User: What surface of this target, a SiaC family regulatory phosphoprotein domain-containing protein from Bacteroidota, does the 90-residue minibinder cover?

Target: MNPIKIEGTEDTPAVCLDKTIGVFEVSGRSLPEDAAGFYAPILKWLENYAADPNPKTEFTIKLEYFNTASSKLLLDLLTRLEKISNAKILWYSYEDDEDMQEAGQEFSELVEVPFELKNF

Starting binder: SREEDEKMMADLDEAVKLIDKSLKLDAEGEDPELVERLFDKAMEILMKYPQLRKDYEEATKEAGGDKRHLRKLMGRALFRAIIHTHKRLL

A model of the two together, with the target as the first chain:
């Protein structure tokens, strides 16, 4: 399956989804004008990946910020990982960013995938 | 029920639009009266829901009169409401 490689902007995250090299990462800032449109190809990619996943999947979230519209799509994304055997989520936050730390904790309580809460 | 969650999600989406505009104006240092009116309109929507009323009471106490802090705390409460309601709809 073809990888997704999206270059980040000040308002949209960088995305790298590559089954062959085992990289699954969303990073930067998520304030897209159309959150559903931005995340739609990512959600579809993950749906296809889940049909034949790698033996291990480490999905990395390195978002410095996300707006409220993105929060629903992030939950959709993370929930898609529930169908993938041996998946885990690496959630990064700055040590002084209580909001991002709390967001990671809240998602970890809702999503049936192991989380590792890490510092940048 | 699913119907109740769908109605709640619609209300939360509307409140998000008001709060996002309020936060943007606040960050730009623009129109402080409008910042507060947008926030107050969002709170009117959220006060329909008992958990959000409880969150508002707790946030008001914690903020101690600091309006910007109150808006930040309610932004967190809105985030929690959105992801929990959305998860029930999935």
């Amino acid at each position: 399956m073809n990888p997704i490689k999206i270059e980040g902007t000040e308002d949209t995250p960088a995305v790298c989804l590559d089954k062959t090299i085992g990289v699954f990462e969303v990073s930067g800032r998520s304030l897209p004008e159309d959150a559903a449109g931005f995340y739609a190809p990512i959600l579809k990619w993950l749906e296809n990946y889940a049909a034949d996943p790698n033996p291990k999947t480490e999905f990395t979230i390195k978002l410095e910020y996300f707006n409220t519209a993105s929060s629903k799509l992030l939950l959709d994304l993370l929930t898609r990982l529930e169908k993938i055997s041996n998946a885990k989520i690496l959630w990064y936050s700055y040590e002084d960013d209580e909001d991002m730390q709390e967001a990671g904790q809240e998602f970890s309580e809702l999503v049936e995938v192991p989380f590792e809460l890490k510092n940048f | 029920s699913r119907e109740e969650d769908e109605k709640m999600m619609a209300d939360l989406d509307e409140a998000v639009k008001l709060i996002d505009k309020s936060l943007k104006l606040d960050a730009e240092g623009e129109d402080p009266e409008l910042v507060e009116r947008l926030f107050d309109k969002a709170m009117e929507i959220l006060m329909k829901y008992p958990q959000l009323r409880k969150d508002y009471e707790e946030a008001t106490k914690e903020a101690g009169g600091d309006k910007r802090h109150l808006r930040k705390l309610m932004g967190r409460a809105l985030f929690r409401a959105i992801i929990h309601t959305h998860k029930r709809l999935l």

Model: It mainly covers two helical stretches of the target, Thr68 to Glu82 and Glu98 to Leu110, where hydrophobic side chains lie among charged ones. The binder meets them with helices 1 and 4. All structures and binding changes here are computed, not measured. Each design is compared with the incumbent, the best so far.

User: Binder Arg76, on helix 4, forms salt bridges with target Asp99 and Glu102, while the binder's terminal Leu90 touches target Leu75 and Thr79. In which direction does R76L/L90F push binding?

Model: Downward, in the prediction. Leu76 only grazes Glu102, and Phe90 finds no lasting contact. Either loss could be responsible.

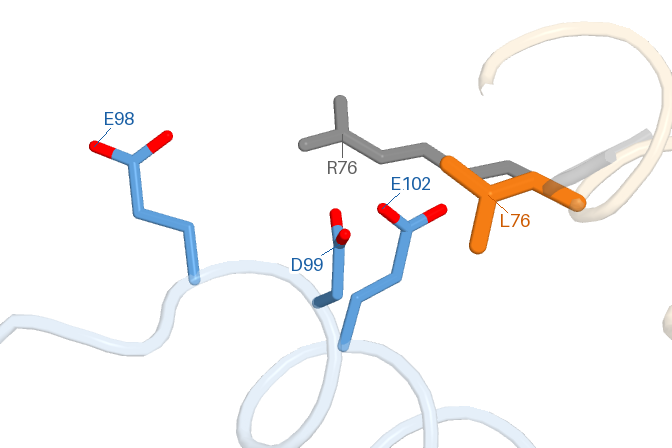
R76L beside target Glu98, Asp99 and Glu102, with the old side chain gray, the new one orange and target residues blue. In every panel, a dashed line is a polar contact in that particular model; the text follows the consensus of the predictions, so the two can differ.

User: Binder His86, on helix 4, lies against target Lys72 and Leu75 and hydrogen-bonds to Asp76. Is the H86E design a stronger binder than the incumbent, or a weaker one?

Model: Neither; it is predicted to bind equivalently. Glu86 keeps the packing, which may offset placing its negative charge near Asp76.

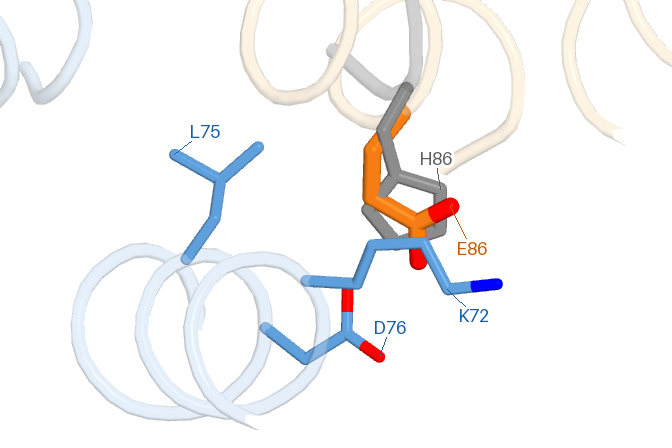
H86E beside target Lys72, Leu75 and Asp76.

User: Binder Ile45, on helix 2, has no stable target contact; His84, on helix 4, hydrogen-bonds to target Glu106 and touches Leu110. Say whether I45K/H84I hurts or helps.

Model: Neither, as modelled. Lys45 stays unengaged and Ile84 still touches Leu110, so the lost hydrogen bond seems dispensable.

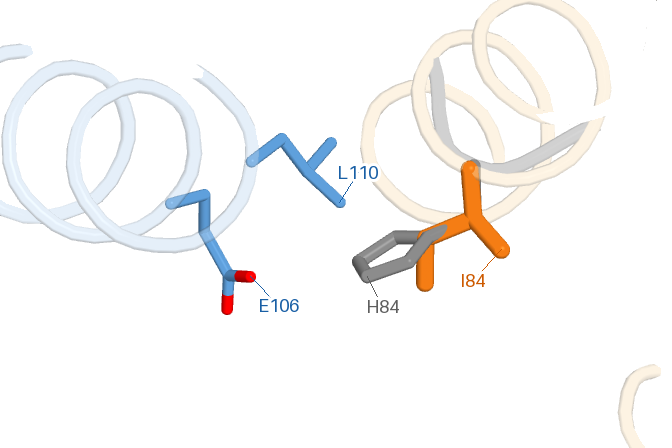
H84I beside target Glu106 and Leu110.

User: Binder Ile83, on helix 4, sits against target Ser71, Glu106, Phe107 and Leu110. Will I83T let the binder engage more strongly?

Model: No, about as strongly, by prediction. The smaller threonine retains Ser71 and Phe107, and binder Asp20 gains contact with target Thr68, which together may suffice.

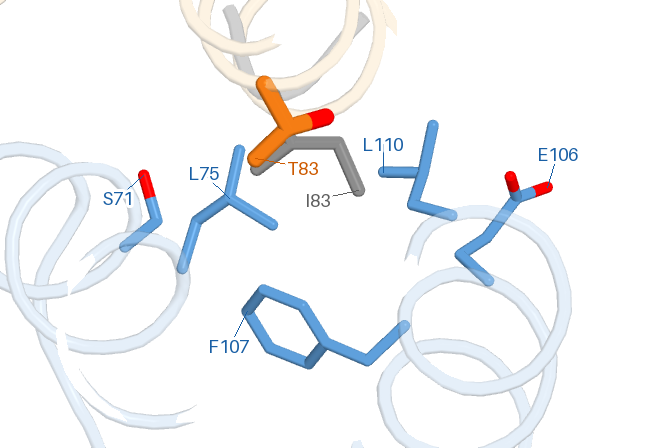
I83T among target Ser71, Glu106, Phe107 and Leu110.

User: Binder Ile82, on helix 4, touches target Thr68 and Lys72. Which way does I82R/H84I, again removing the histidine bonded to target Glu106, push binding?

Model: Nowhere; predicted binding stays put. Arg82 hydrogen-bonds to target Ser71 and the Thr68 backbone but sits near the positive Lys72, while Ile84 touches target Leu110. Gains and costs may cancel.

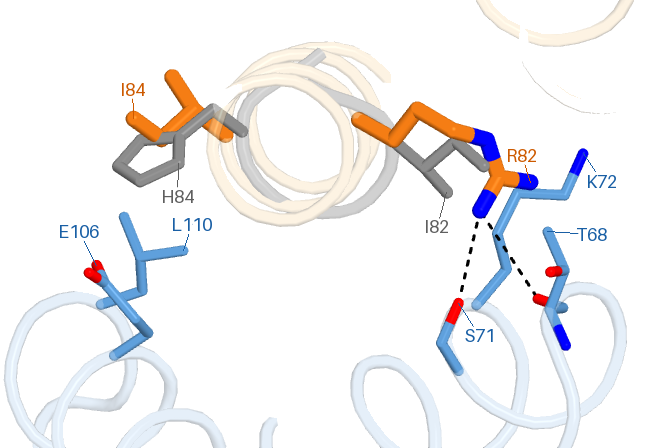
I82R/H84I with target Thr68, Ser71, Lys72, Glu106 and Leu110.

User: Binder Phe79, on helix 4, nestles among target Phe66, Ser71, Ala103, Glu106 and Phe107. Which better describes the F79Y design, stronger or weaker?

Model: Neither; computed binding is equivalent. Tyr79 meets target Phe66, Thr68, Ser71 and Ala103, so the retained ring probably does a similar job.

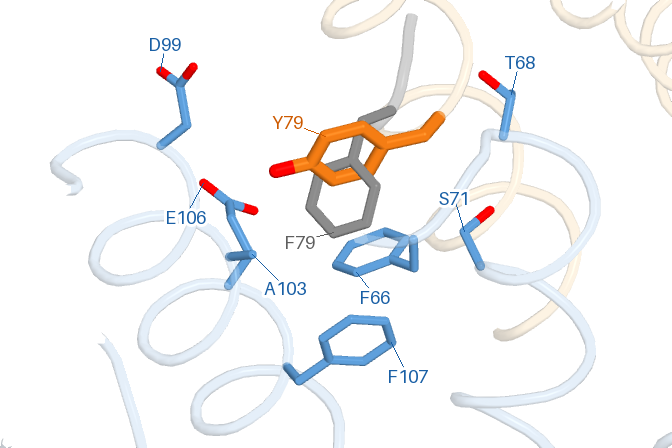
F79Y among target Phe66, Thr68, Ser71 and Ala103.

User: R76D reverses the binder charge that pairs with target Asp99 and Glu102. Does it hurt or help?

Model: Neither, in the model. Asp76 sits near the like-charged Asp99, and binder Arg80 loses its bridge to Glu102. These pairings apparently contribute little.

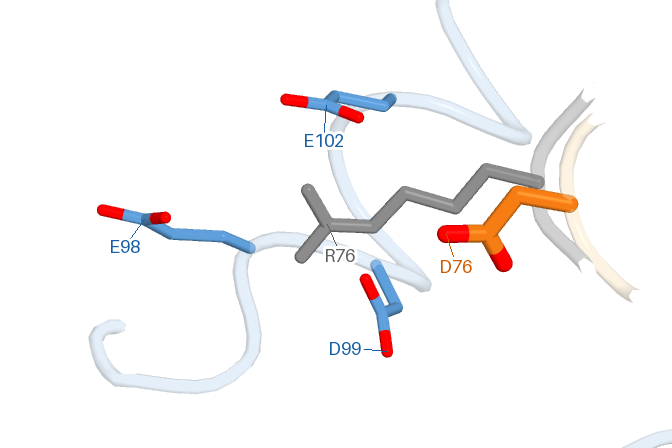
R76D beside target Glu98, Asp99 and Glu102.

User: The binder's own Lys72, on helix 4, just brushes target Asp99. Will K72E strengthen engagement?

Model: No, it is expected to bind about as strongly. Glu72 makes no persistent contact, and there was probably little to lose.

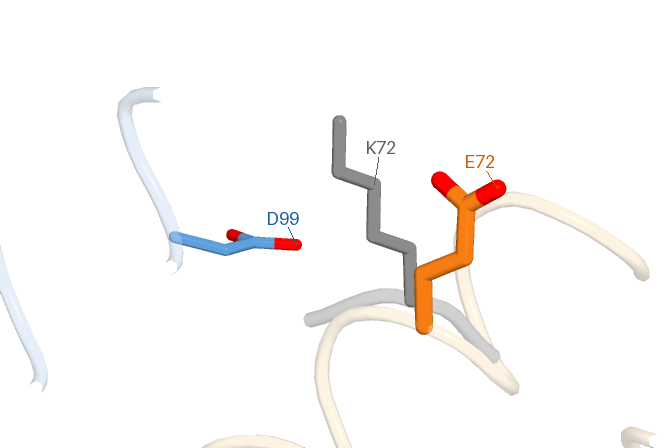
Binder edit K72E near target Asp99.

User: F79N removes the binder ring lying against target Phe66, Ala103 and Phe107. In which direction does it push binding?

Model: Downward, as predicted by the model. Asn79 hydrogen-bonds to target Ser71 but loses the packing. A small polar group likely cannot replace the ring's hydrophobic surface.

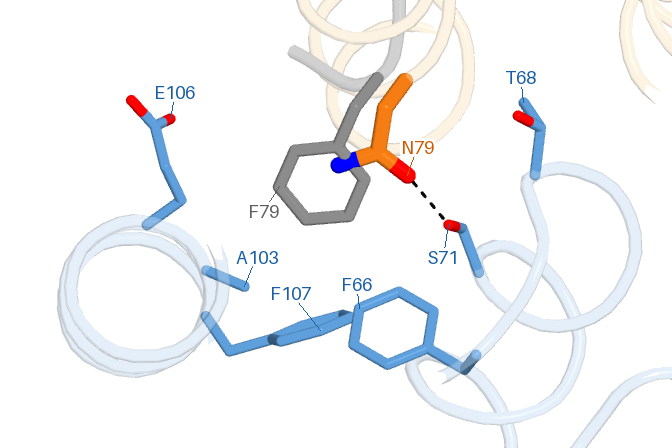
F79N among target Phe66, Ser71, Ala103 and Phe107.

User: Binder Met9, on helix 1, rests on target Lys72. Is the M9W design stronger or weaker than the incumbent?

Model: Weaker, by prediction. Trp9 still touches that lysine, but binder Asp13 loses its salt bridge to it. The bulky indole may disturb the pairing.

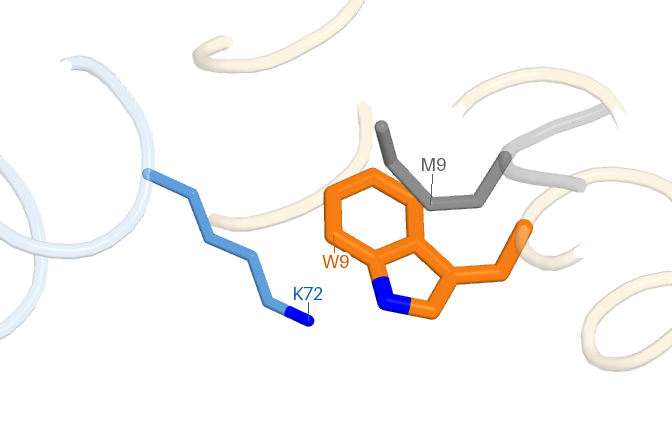
M9W beside target Lys72.

User: H86R replaces the binder histidine that hydrogen-bonds to target Asp76. Say whether it hurts or helps.

Model: It helps predicted binding, and this design becomes the incumbent. Arg86 keeps the packing against target Lys72 and Leu75 and forms a salt bridge with Asp76, while binder Ile83 gains contact with Leu75. Arginine probably suits the spot because its long stem packs while its charged tip reaches the acid.

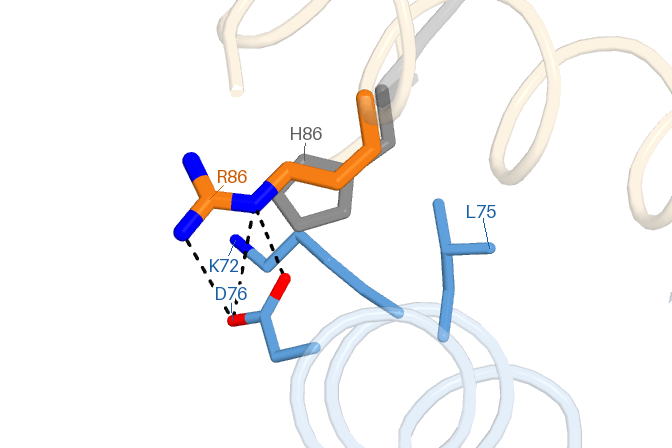
H86R beside target Lys72, Leu75 and Asp76.

User: F79H/R86M changes both the binder ring by target Phe107 and the arginine paired with target Asp76. Will the binder engage more strongly?

Model: No, less strongly in the prediction, and in a different pose. His79 meets target Tyr65, Phe66 and Met100, hydrogen-bonding to the Phe66 backbone; Met86 meets target Ser71, Lys72, Leu75 and Phe107. The shifted fit seems poorer, but neither edit can be blamed alone.

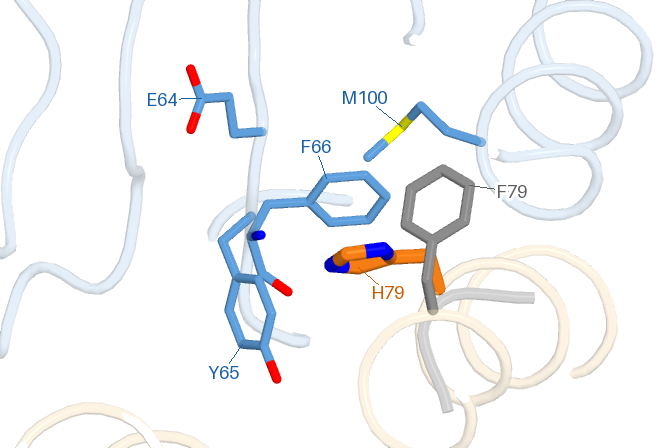
F79H near target Tyr65, Phe66 and Met100, with the old binder laid onto the new pose.

User: Binder Gly29, in a loop, has no regular target contact, and Leu78, on helix 4, touches target Thr68. Which way does G29N/L78Y push binding?

Model: Upward, as computed, so both edits join H86R in the incumbent. Asn29 stays unengaged, Tyr78 touches Thr68, and binder Ile19 now reaches Thr68 too. Snugger packing there is plausible, though the two edits' effects cannot be separated.

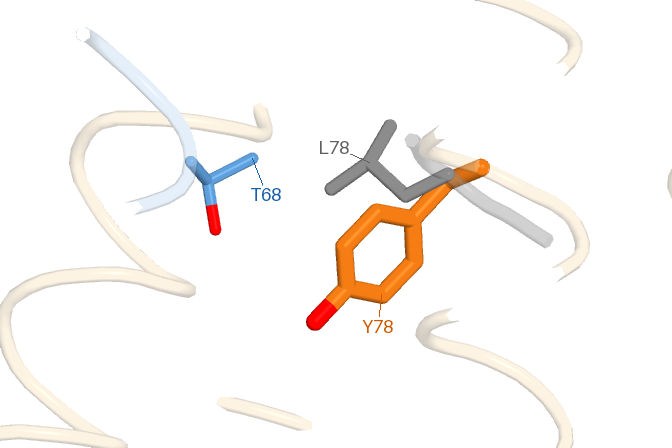
L78Y beside target Thr68.

User: Binder Phe79 still lies against target Phe66, Ser71, Ala103, Glu106 and Phe107. Is the F79R design stronger or weaker?

Model: Weaker, in the model. Arg79 keeps Phe66 and Ala103 and forms a salt bridge with Glu106, but loses Ser71 and Phe107. The charge pair apparently cannot repay the lost aromatic packing.

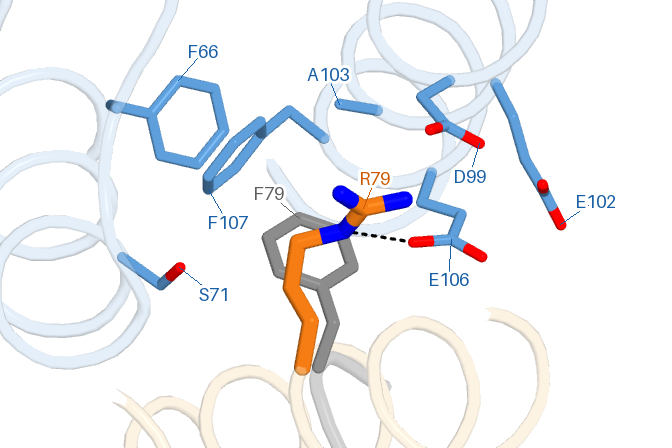
F79R among target Phe66, Ala103, Glu106 and Phe107.

User: Binder Arg86 touches target Lys72 and Leu75 and pairs with Asp76. Does R86V hurt or help?

Model: It hurts predicted binding greatly. Val86 touches Lys72 and Leu75 but cannot pair with Asp76, and binder helix 1 loses contacts with target Asn67, Thr68 and Ala69. The salt bridge may help seat the whole binder.

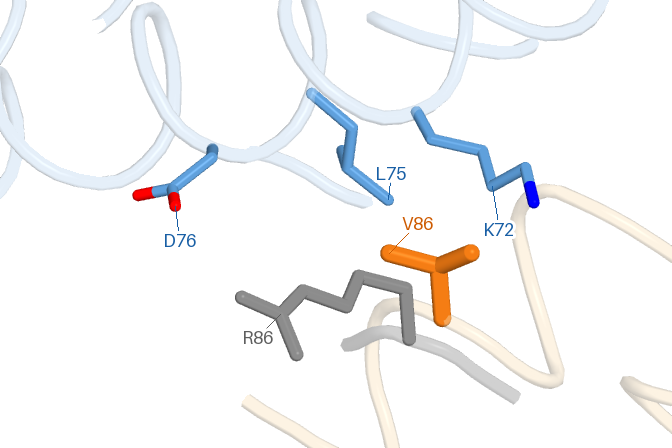
R86V beside target Lys72, Leu75 and Asp76.

User: Will R86Y, replacing that same partner of target Asp76 with a ring, let the binder engage more strongly?

Model: No, far less strongly, by prediction. Tyr86 lies against target Lys72 and Leu75 without the bridge, and binder Ile19 and Tyr78 leave target Thr68. Bulk seems no substitute for the charge.

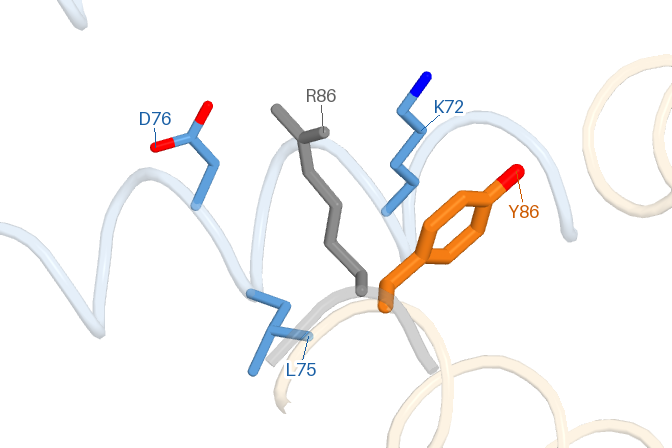
R86Y beside target Lys72, Leu75 and Asp76.

User: F79R/R86P replaces the binder's ring against target Phe107 and its bridge to target Asp76. In which direction does binding move?

Model: Sharply downward, as computed. No reliable bound arrangement emerges, so contacts cannot explain it. Proline may distort helix 4, adding to the cost F79R carries alone.

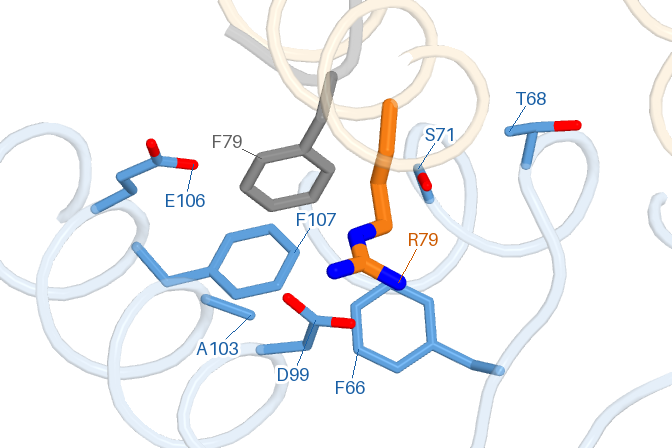
F79R, from F79R/R86P, with target Phe66, Ala103, Glu106 and Phe107.

User: Binder Asp13, on helix 1, forms a salt bridge with target Lys72. Which describes the D13F design, stronger or weaker?

Model: Much weaker, in the prediction. Phe13 touches target Ala69 and Lys72, but the bridge disappears, along with other helix 1 contacts at target Asn67 to Ala69. Binder Arg86 now sits close to the lysine's like charge, suggesting that Asp13 both holds helix 1 and balances that charge.

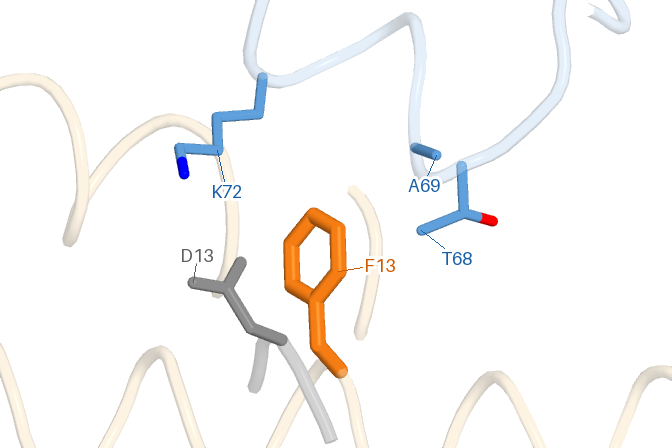
D13F beside target Thr68, Ala69 and Lys72.

User: Which design ranks highest overall?

Model: The one carrying G29N/L78Y/H86R. It is predicted to bind far better than the start, with a confidently modelled interface.

Its sequence: SREEDEKMMADLDEAVKLIDKSLKLDAENEDPELVERLFDKAMEILMKYPQLRKDYEEATKEAGGDKRHLRKLMGRAYFRAIIHTRKRLL

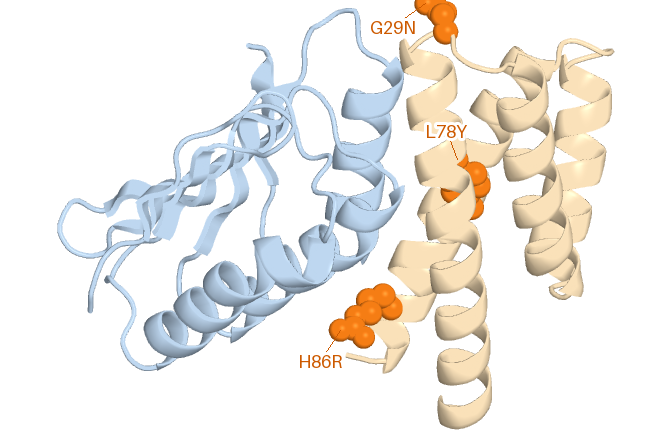
The whole complex, with the target pale blue, the binder pale orange and the G29N/L78Y/H86R side chains as orange spheres.

User: What does this target want from a binder?

Model: The predictions favor three main features on the binder: Arg86 to pair with target Asp76, Asp13 to pair with target Lys72, and phenylalanine or tyrosine at 79 against target Phe66 and Ala103. They also favor Tyr78, beside target Thr68, together with Asn29, though only as a pair.

Binder positions 72, 76, 82, 83 and 84 look tolerant of at least some edits, so not every modelled salt bridge or hydrogen bond matters equally. The predictions argue against asparagine or arginine at 79, valine or tyrosine in place of Arg86, and bulky aromatics at 9 or 13. Proline in helix 4 is suspect too, though it appears only alongside another edit.